# Reading a nanobody interface, substitution by substitution

The nanobody covers a mostly helical patch on a 2'-5' RNA ligase family protein from Bacteroidota, where tyrosines and small side chains lie among charged ones. All structures and binding effects here are computed, and none has been tested experimentally.

Target sequence: MARKRYYIACIPKEPLYNQIFEEQRYLQTAYGLKAMFNSPPHITLHRPFEWEEHKEDVLMQMLGSFKLNAPIDLKLNGYDGFPKRVFYIRVAPCDILNETYFMLRSHVRINLGLTNEFSNAYGFKPHITLAFRDLKPRQYDAIITEFANKVFAATFHVNELSLLKHHTVWTSIYTFGNPNTHSL

Starting nanobody: QVQLQESGGGLVQAGGSLRLSCAASGRTSANVVMGWFRQAPGKEREFVAAITYKVGLPNYADSVKGRFTISRDNAKNTVYLQMNSLKPEDTAVYYCAAVARGNSPGTYTYWGQGTQVTVSS

Predicted starting complex, target first:
Amino acid sequence: MARKRYYIACIPKEPLYNQIFEEQRYLQTAYGLKAMFNSPPHITLHRPFEWEEHKEDVLMQMLGSFKLNAPIDLKLNGYDGFPKRVFYIRVAPCDILNETYFMLRSHVRINLGLTNEFSNAYGFKPHITLAFRDLKPRQYDAIITEFANKVFAATFHVNELSLLKHHTVWTSIYTFGNPNTHSL
Amino acid sequence: QVQLQESGGGLVQAGGSLRLSCAASGRTSANVVMGWFRQAPGKEREFVAAITYKVGLPNYADSVKGRFTISRDNAKNTVYLQMNSLKPEDTAVYYCAAVARGNSPGTYTYWGQGTQVTVSS
């Protein structure tokens, strides 16, 4: 049976969604970058994984049993990069988000047999990607210089997680984890 | 504050050429990107070309690649758009735009008044 690609993320609500999208559109006009448009604005909690499409109901059922302990208010604070490769909006350190990541990692490993390990030198480092796959080193250097004194400050309110599925682009197909809903 | 003034628009026959200029004044040392947008009657404003101020990295809309060239003269705080092989579809008001360093989000903050380009068949 066909295996499809999925990932799990926090997706911002309006007006923050559009504020971040406009940053991405600016990078498209100024620098010609467009790979980030394959996803909505997001913070990744679970790296892309494969799953059998005909068992998608099992995936959703098992994810639906996961709950956040409480809504999370994340502080977005400026810009940074993984050198020469990724340009992003910074997420200020948040212990509750880190705990949520580890809880989700255990949940998917135990209930779905999925492994959510970040193998890079940074580990789990929440961020909102503005440019990545099509970003060249000279463009990265120019962007870092441009954005050195720019301020991005906002609160990212998280009360649910999204399961995204890849067709032509990534779209949210299921939301879960809202601490105020009963899954009876 | 940055002020932008376009010039060089006009009427030209299809296949012809025009060169637009955008002169910046005011706090121009803060400029980081300058570019061109255009708006035809009844259409949304669309991106044409941009260039980074210090490094000179150009970017073009697909519809103008190979025909238009953006360039800059930082000493004069001026950006040029050389438009070759013009088509009737290039008829529009052309706007110069700039992004200045500061605490604004990444958006084009300053806009000129526009210059009309008309390409006759």
């Amino acid at each position: 049976m066909a295996r499809k690609r999925y990932y799990i993320a926090c997706i911002p609500k309006e007006p923050l969604y559009n504020q971040i999208f406009e940053e991405q559109r600016y990078l498209q006009t100024a620098y010609g970058l467009k790979a980030m448009f394959n996803s909505p604005p997001h913070i990744t909690l679970h790296r892309p994984f494969e799953w059998e499409e005909h068992k998608e109901d099992v995936l959703m059922q098992m994810l639906g049993s996961f709950k956040l302990n409480a809504p999370i208010d994340l502080k977005l604070n400026g810009y940074d990069g993984f050198p020469k490769r990724v340009f992003y909006i910074r997420v200020a350190p948040c212990d509750i988000l880190n705990e949520t990541y580890f809880m989700l990692r255990s949940h998917v490993r135990i209930n779905l047999g999925l492994t959510n390990e970040f193998s890079n030198a940074y580990g789990f480092k929440p961020h909102i990607t503005l440019a990545f796959r099509d970003l060249k080193p000279r463009q990265y250097d120019a962007i870092i210089t441009e954005f050195a004194n720019k301020v991005f400050a906002a609160t990212f309110h998280v009360n649910e997680l999204s399961l995204l599925k890849h067709h032509t682009v990534w779209t949210s197909i299921y939301t879960f984890g809202n601490p105020n809903t009963h899954s009876l | 504050q940055v002020q932008l003034q376009e010039s060089g628009g006009g009427l030209v026959q299809a296949g012809g050429s025009l060169r637009l200029s955008c002169a910046a004044s005011g706090r121009t040392s803060a400029n980081v990107v300058m570019g061109w947008f255009r708006q035809a009657p009844g259409k949304e404003r669309e991106f044409v070309a941009a260039i980074t101020y210090k490094v000179g990295l150009p970017n073009y809309a697909d519809s103008v690649k190979g025909r238009f060239t953006i360039s800059r003269d930082n000493a004069k705080n001026t950006v040029y758009l050389q438009m070759n092989s013009l088509k009737p579809e290039d008829t529009a008001v052309y706007y110069c735009a700039a992004v200045a360093r500061g605490n604004s989000p990444g958006t084009y903050t300053y806009w000129g008044q526009g210059t009309q380009v008309t390409v006759s068949s």

Numbering runs sequentially along each chain, not by an antibody scheme. Substitutions are always in the binder, and each step is compared with the parent sequence, the best design so far.

## Step 1: Val99→Ile

Q: Val99, in CDR3, rests against target Tyr26. Is Val99→Ile predicted to harm or help the complex?

A: Harm it. No reliable binding mode emerges, perhaps because the extra carbon crowds the tyrosine.

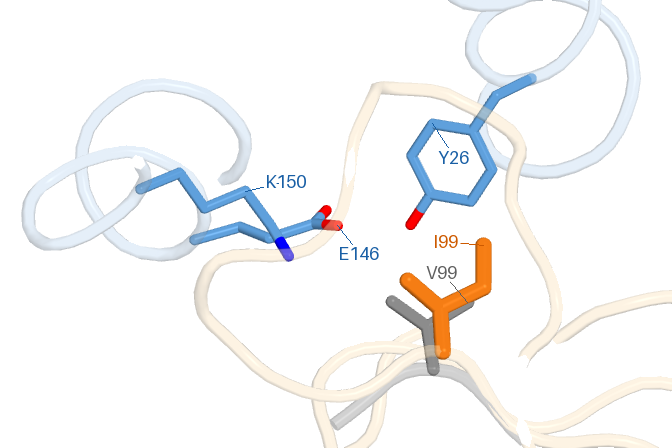
Val99→Ile overlaid on the parent's pose near Tyr26, Glu146 and Lys150, with the old side chain gray, the new one orange and target residues blue. In every panel, a dashed line is a polar contact in that particular model; the text counts only contacts that most of the models share.

## Step 2: Asn103→Met

Q: Asn103, in CDR3, grazes target Asn149, Lys150 and Val151. Is predicted binding stronger or weaker with Asn103→Met?

A: Weaker, and the placement becomes uncertain. A hydrophobic chain may suit this largely polar edge poorly.

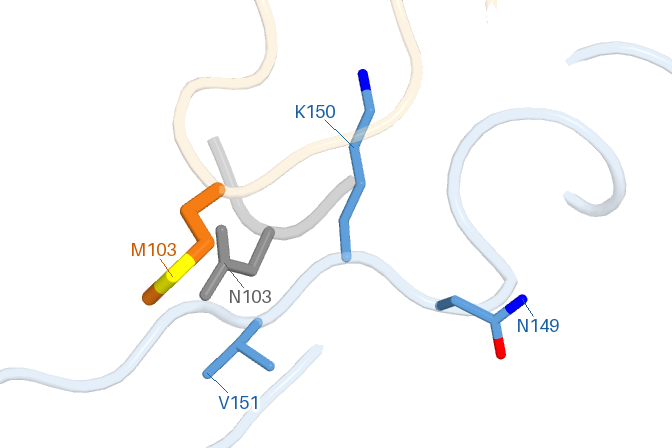
Asn103→Met near target Asn149, Lys150 and Val151.

## Step 3: Ala50→Phe

Q: Ala50, in CDR2, lightly brushes target Thr29 and Ala30. How would modeled binding shift with Ala50→Phe?

A: It would likely weaken. The complex is poorly defined, suggesting too little room for a ring.

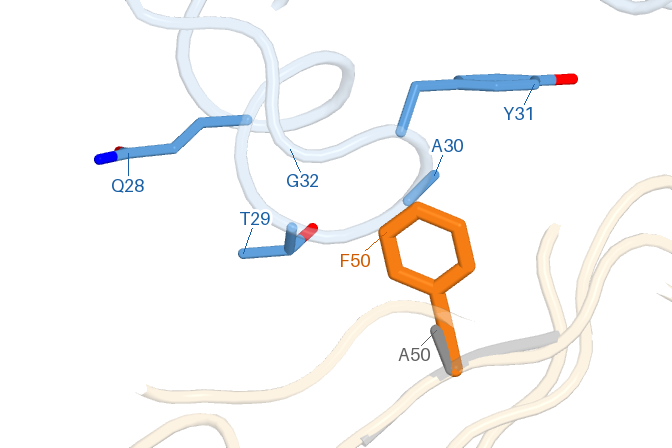
Ala50→Phe overlaid on the parent's pose beside target Gln28 through Gly32.

## Step 4: Asn59→Trp

Q: Asn59, in CDR2, hydrogen-bonds to the target backbone at Gln28 and Thr29 and touches Tyr31 and Gly32. Does Asn59→Trp improve predicted binding?

A: No, it worsens it, leaving no dependable pose. The bulky indole probably cannot reproduce the small amide's fit.

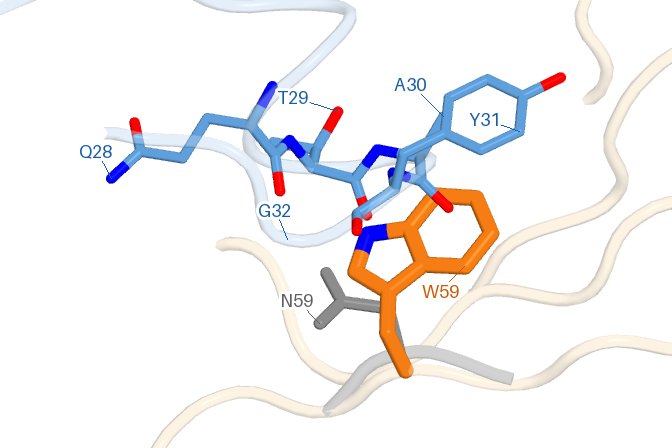
Asn59→Trp overlaid on the parent's pose beside target Gln28 through Gly32.

## Step 5: Leu57→Phe

Q: Leu57, in CDR2, lies against target Arg138 and Gln139. Assume Leu57→Phe: is binding predicted to drop?

A: No, it is predicted to rise greatly, and this becomes the parent sequence. Phenylalanine keeps those neighbors and reaches target Tyr31 and Ala142, plausibly bridging two helices with its broad face.

The pose shifts: binder Val32 and Val33 gain target Tyr26, and Val55 gains Thr145. Meanwhile Val32 leaves target Glu146, framework Phe47 leaves Thr29, and Asn59 loses its bond to Gln28.

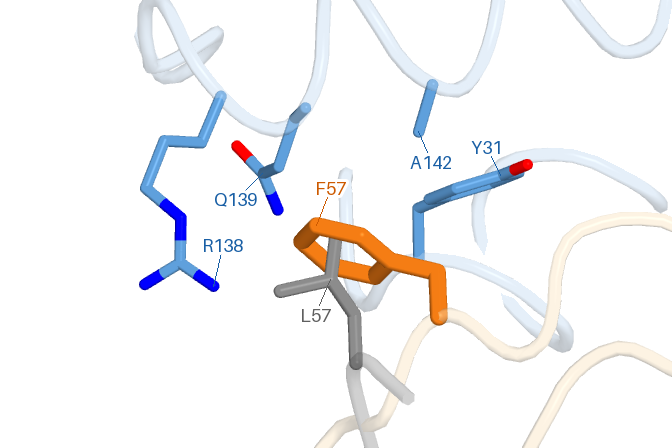
Leu57→Phe among target Tyr31, Arg138, Gln139 and Ala142.

## Step 6: Phe57→Leu/Pro105→Gly/Tyr108→Ser

Q: Phe57 spans the helices, while in CDR3 Pro105 touches target Glu22 and Tyr26, and Tyr108 touches Thr29. Does this triple substitution represent a predicted improvement?

A: No; modeled binding is about equal, so the parent stays. Leu57 loses target Ala142, Gly105 skims Glu23 and Val151, and Ser108 has no lasting partner. In a shifted pose, binder Asn59 bonds to the target's Ala30 backbone and Val99 regains Tyr26, while Val55 leaves Thr145 and Glu146. Gains may offset losses.

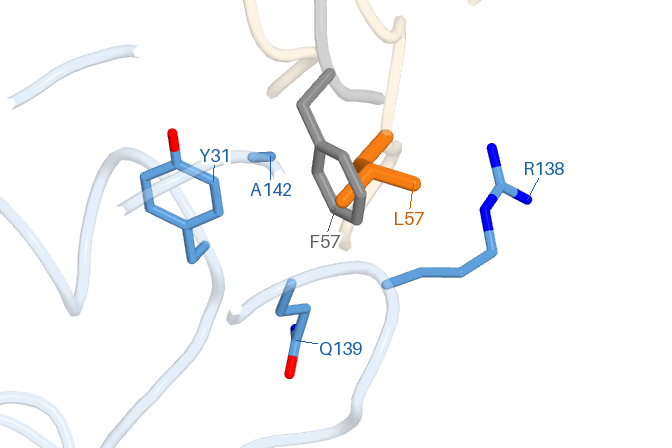
Phe57→Leu near target Tyr31, Arg138, Gln139 and Ala142.

## Step 7: Val33→Tyr

Q: Val33, in CDR1, sits against target Tyr26 and Ala30. Is Val33→Tyr expected to be harmful or helpful?

A: Very harmful, by prediction. No convincing complex forms; tyrosine probably overfills a space suited to valine.

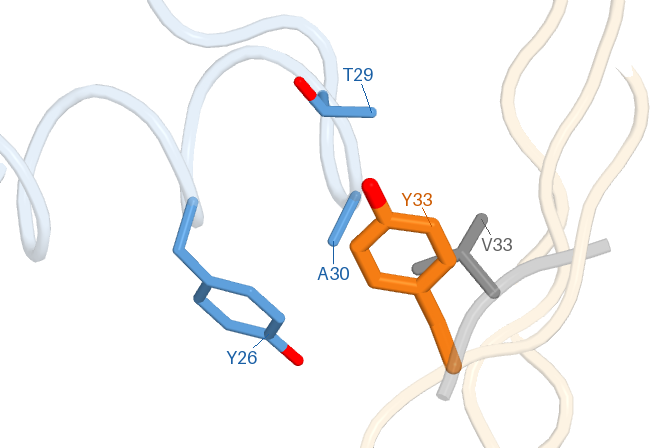
Val33→Tyr beside target Tyr26, Thr29 and Ala30.

## Step 8: Asn59→Val/Pro105→Glu/Tyr108→Ser

Q: Asn59 touches target Tyr31, Pro105 touches Glu22 and Tyr26, and Tyr108 touches Thr29. With all three replaced, is predicted binding stronger or weaker?

A: Much weaker, with no settled pose. Losing the amide or placing glutamate near target Glu22 could each contribute, but the effects cannot be separated.

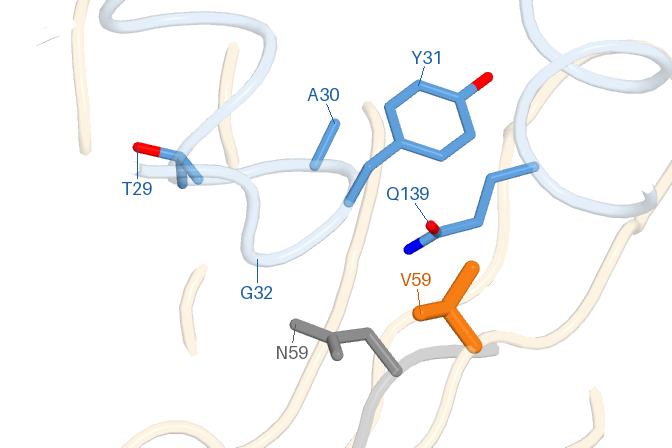
Asn59→Val near target Thr29 through Gly32 and Gln139.

## Step 9: Gly106→Leu

Q: The backbone of Gly106, in CDR3, hydrogen-bonds to target Thr29. How would modeled binding shift with Gly106→Leu?

A: It would likely weaken. Leu106 instead bonds through its backbone to target Glu22 and leans on Tyr26. A side chain here seems to displace the loop from Thr29.

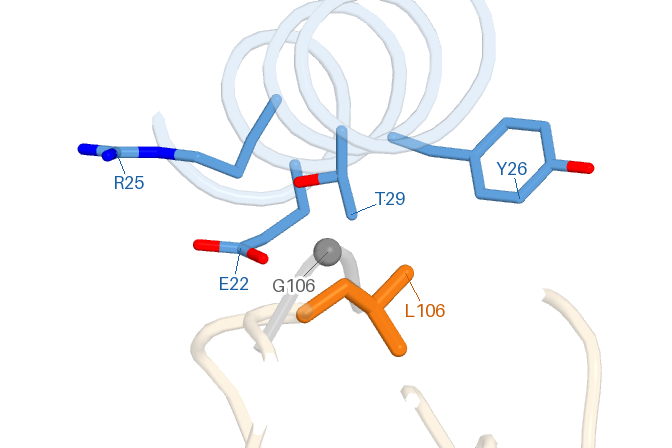
Gly106→Leu near target Glu22, Arg25, Tyr26 and Thr29.

## Step 10: Thr52→Met

Q: Thr52, in CDR2, nestles against target Ala30 and Tyr31. Does Thr52→Met improve predicted binding?

A: No, it makes it far worse. The binder finds no clear position, probably because methionine is too long here.

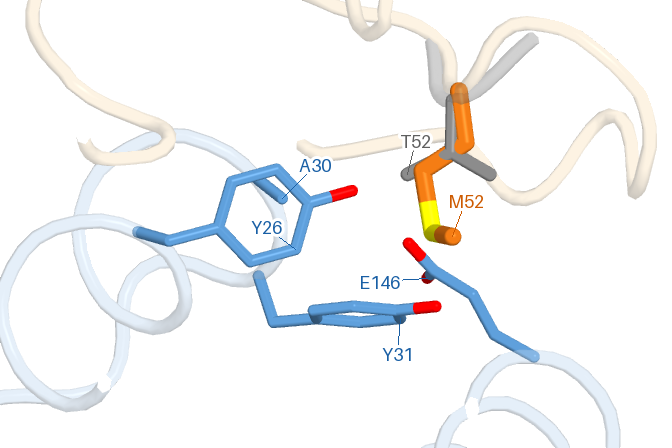
Thr52→Met overlaid on the parent's pose near target Tyr26, Ala30, Tyr31 and Glu146.

## Step 11: Arg101→Leu

Q: Arg101, in CDR3, has no consistent target contact. Assume Arg101→Leu: is binding predicted to drop?

A: No, it is predicted to rise, and the substitution is carried forward. Leucine has no consistent partner either, so contacts do not explain the gain. Removing positive charge near target Lys150 is one possibility.

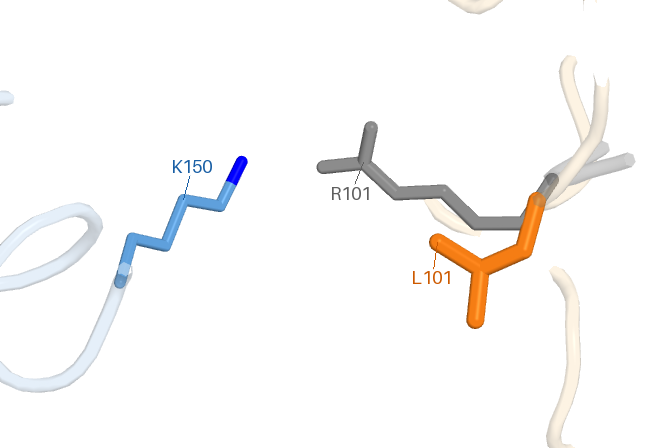
Arg101→Leu near target Lys150.

## Step 12: Asn59→Asp

Q: Asn59 still lies against target Tyr31. Does Asn59→Asp represent a predicted improvement?

A: No, a large predicted regression, without a trustworthy pose. Size hardly changes, so the likely problem is a negative charge, lacking the amide's hydrogen-bond donor, near target backbone carbonyls.

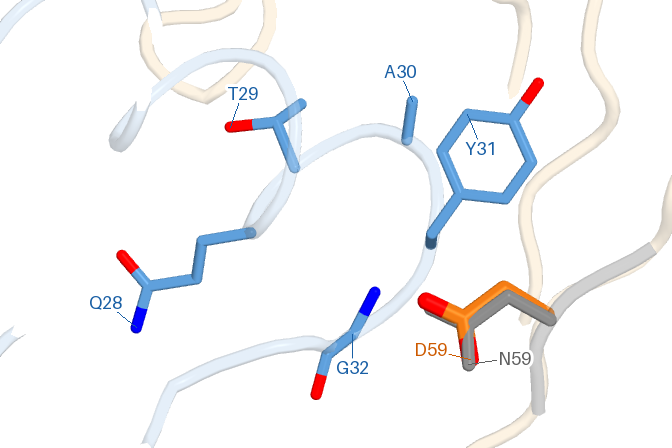
Asn59→Asp overlaid on the parent's pose beside target Gln28 through Gly32.

## Step 13: Val32→Ser/Thr52→Val/Pro105→Gly

Q: Val32, in CDR1, grazes target Tyr26, Thr52 touches Ala30 and Tyr31, and Pro105 touches Glu22. Is this combination predicted to harm or help?

A: Help, so all three enter the parent sequence. Ser32 and Val52 keep their predecessors' neighbors, Gly105 skims target Glu22, Arg25 and Tyr26, and binder Val55 loses target Ala142. Valine offers threonine's shape with more nonpolar surface, and glycine may relax the loop, but no single substitution can take credit.

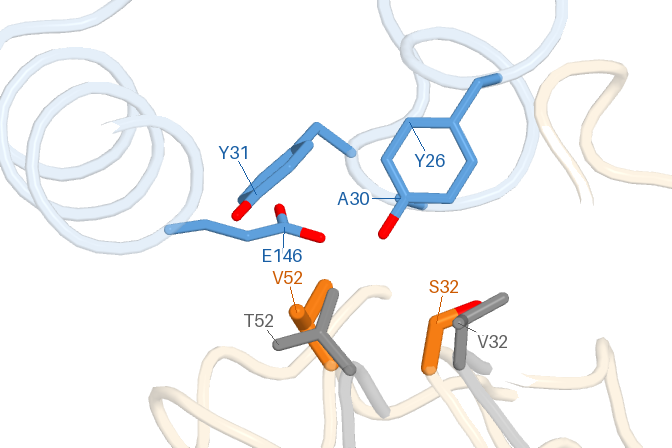
Thr52→Val and Val32→Ser near target Tyr26, Ala30, Tyr31 and Glu146.

## Step 14: Gly106→Arg/Thr107→Val/Thr109→Asp

Q: Gly106 bonds to target Thr29, while its CDR3 neighbors Thr107 and Thr109 make no steady contact. With all three replaced, is predicted binding stronger or weaker?

A: Much weaker, and the docking is unresolved. Arginine might disturb the close approach to Thr29, though it is not tested alone.

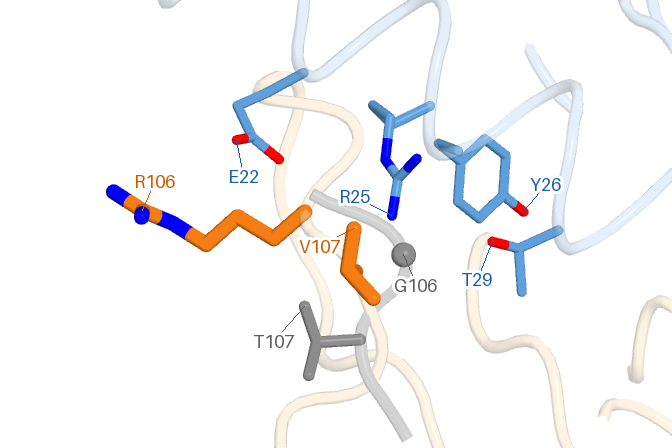
Gly106→Arg and Thr107→Val with target Glu22, Arg25, Tyr26 and Thr29.

## Step 15: Thr107→Val

Q: Thr107 has no regular partner on the target. How would modeled binding shift with Thr107→Val alone?

A: It would probably not shift, and the parent stays. Valine also stays clear of the target, suggesting that step 14's loss involves its other substitutions.

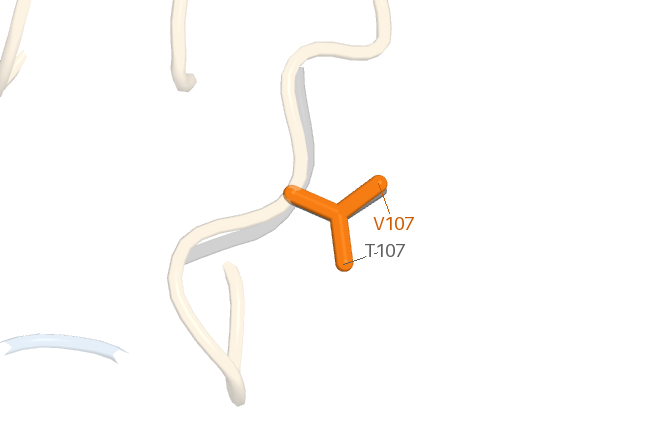
Thr107→Val, with no target residue close enough to draw.

## Step 16: Lys54→Ile/Gly106→Arg/Thr107→Val

Q: Lys54, in CDR2, brushes target Thr145 and Glu146, Gly106 bonds to Thr29, and Thr107 stands apart. Does this combination improve predicted binding?

A: No, it makes it far worse, with no credible pose. Arg106 is again suspect, though losing lysine's charge near target Glu146 may also matter.

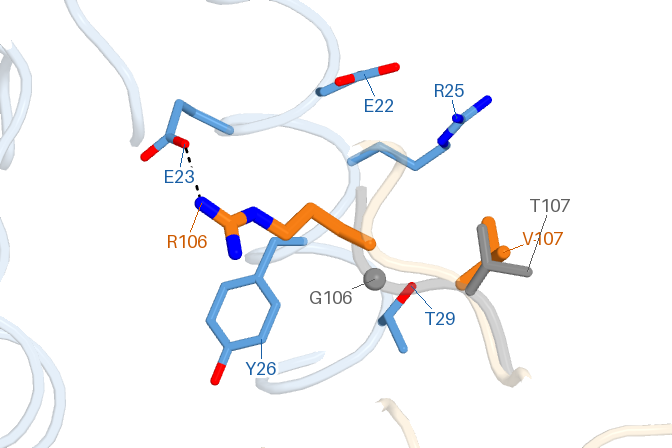
Gly106→Arg and Thr107→Val with target Glu22, Glu23, Arg25, Tyr26 and Thr29.

## Step 17: Ser32→Thr/Val33→Gly/Phe57→Trp

Q: Ser32 grazes target Tyr26, Val33 touches Tyr26 and Ala30, and Phe57 bridges Tyr31 to Arg138, Gln139 and Ala142. Assume all three substitutions: is binding predicted to drop?

A: Yes, it is predicted to drop sharply, and the interface is undefined. Glycine may leave a gap and tryptophan may crowd the helices; neither is isolated.

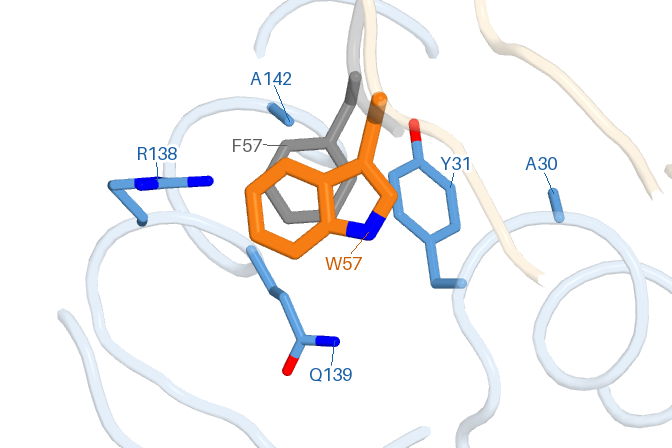
Phe57→Trp near target Ala30, Tyr31, Arg138, Gln139 and Ala142.

## Step 18: Val52→Asn/Pro58→Thr/Gly106→Arg

Q: Val52 touches target Ala30 and Tyr31, Pro58 in CDR2 has no steady partner, and Gly106 bonds to Thr29. Does this variant represent a predicted improvement?

A: No, a large predicted regression, with no secure placement. Arg106 recurs, but a polar amide at 52 or the lost rigidity of proline could contribute.

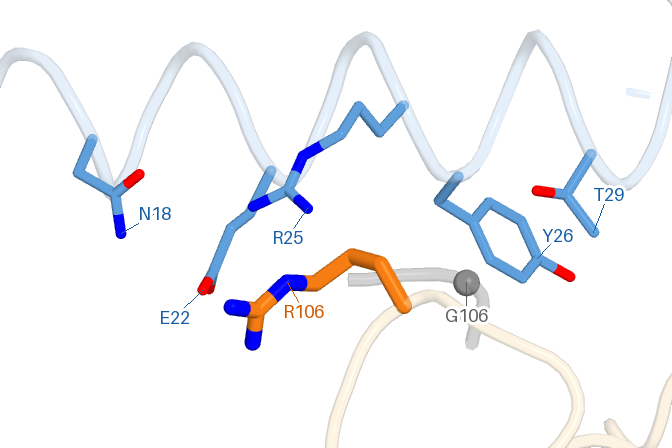
Gly106→Arg overlaid on the parent's pose near target Glu22, Arg25, Tyr26 and Thr29.

## What this target wants

The best design, from step 13, carries Val32→Ser/Thr52→Val/Leu57→Phe/Arg101→Leu/Pro105→Gly. It has a confidently modeled interface and is predicted to bind far better than the starting nanobody.

Final nanobody: QVQLQESGGGLVQAGGSLRLSCAASGRTSANSVMGWFRQAPGKEREFVAAIVYKVGFPNYADSVKGRFTISRDNAKNTVYLQMNSLKPEDTAVYYCAAVALGNSGGTYTYWGQGTQVTVSS

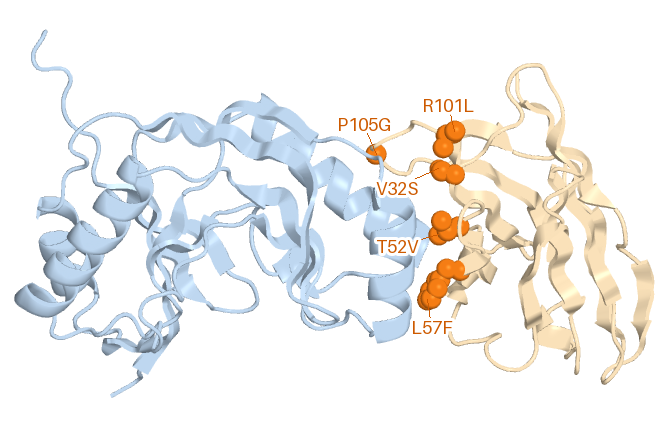
The final complex, with the target pale blue, the binder pale orange and side chains that differ from the start as orange spheres.

The predictions favor phenylalanine at binder position 57, spanning target Tyr31, Arg138, Gln139 and Ala142. Around it they favor compact side chains: Val33 against target Tyr26 and Ala30, Val52 against Ala30 and Tyr31, and the neutral amide of Asn59 beside Tyr31. Binder Val55 covers target Thr145 and Glu146.

In CDR3, Ser104 hydrogen-bonds to target Glu22, and the Gly106 backbone to Thr29. Binder Tyr108 also touches that threonine, though one combination tolerates its loss. Leucine is preferred to arginine at 101, despite making no steady contact.

The models discourage added bulk at binder positions 33, 50, 52, 59, 99 and 106, negative charge at 59, and methionine at 103. They favor one well-placed ring, surrounded by small residues that let the loops lie close to the helices.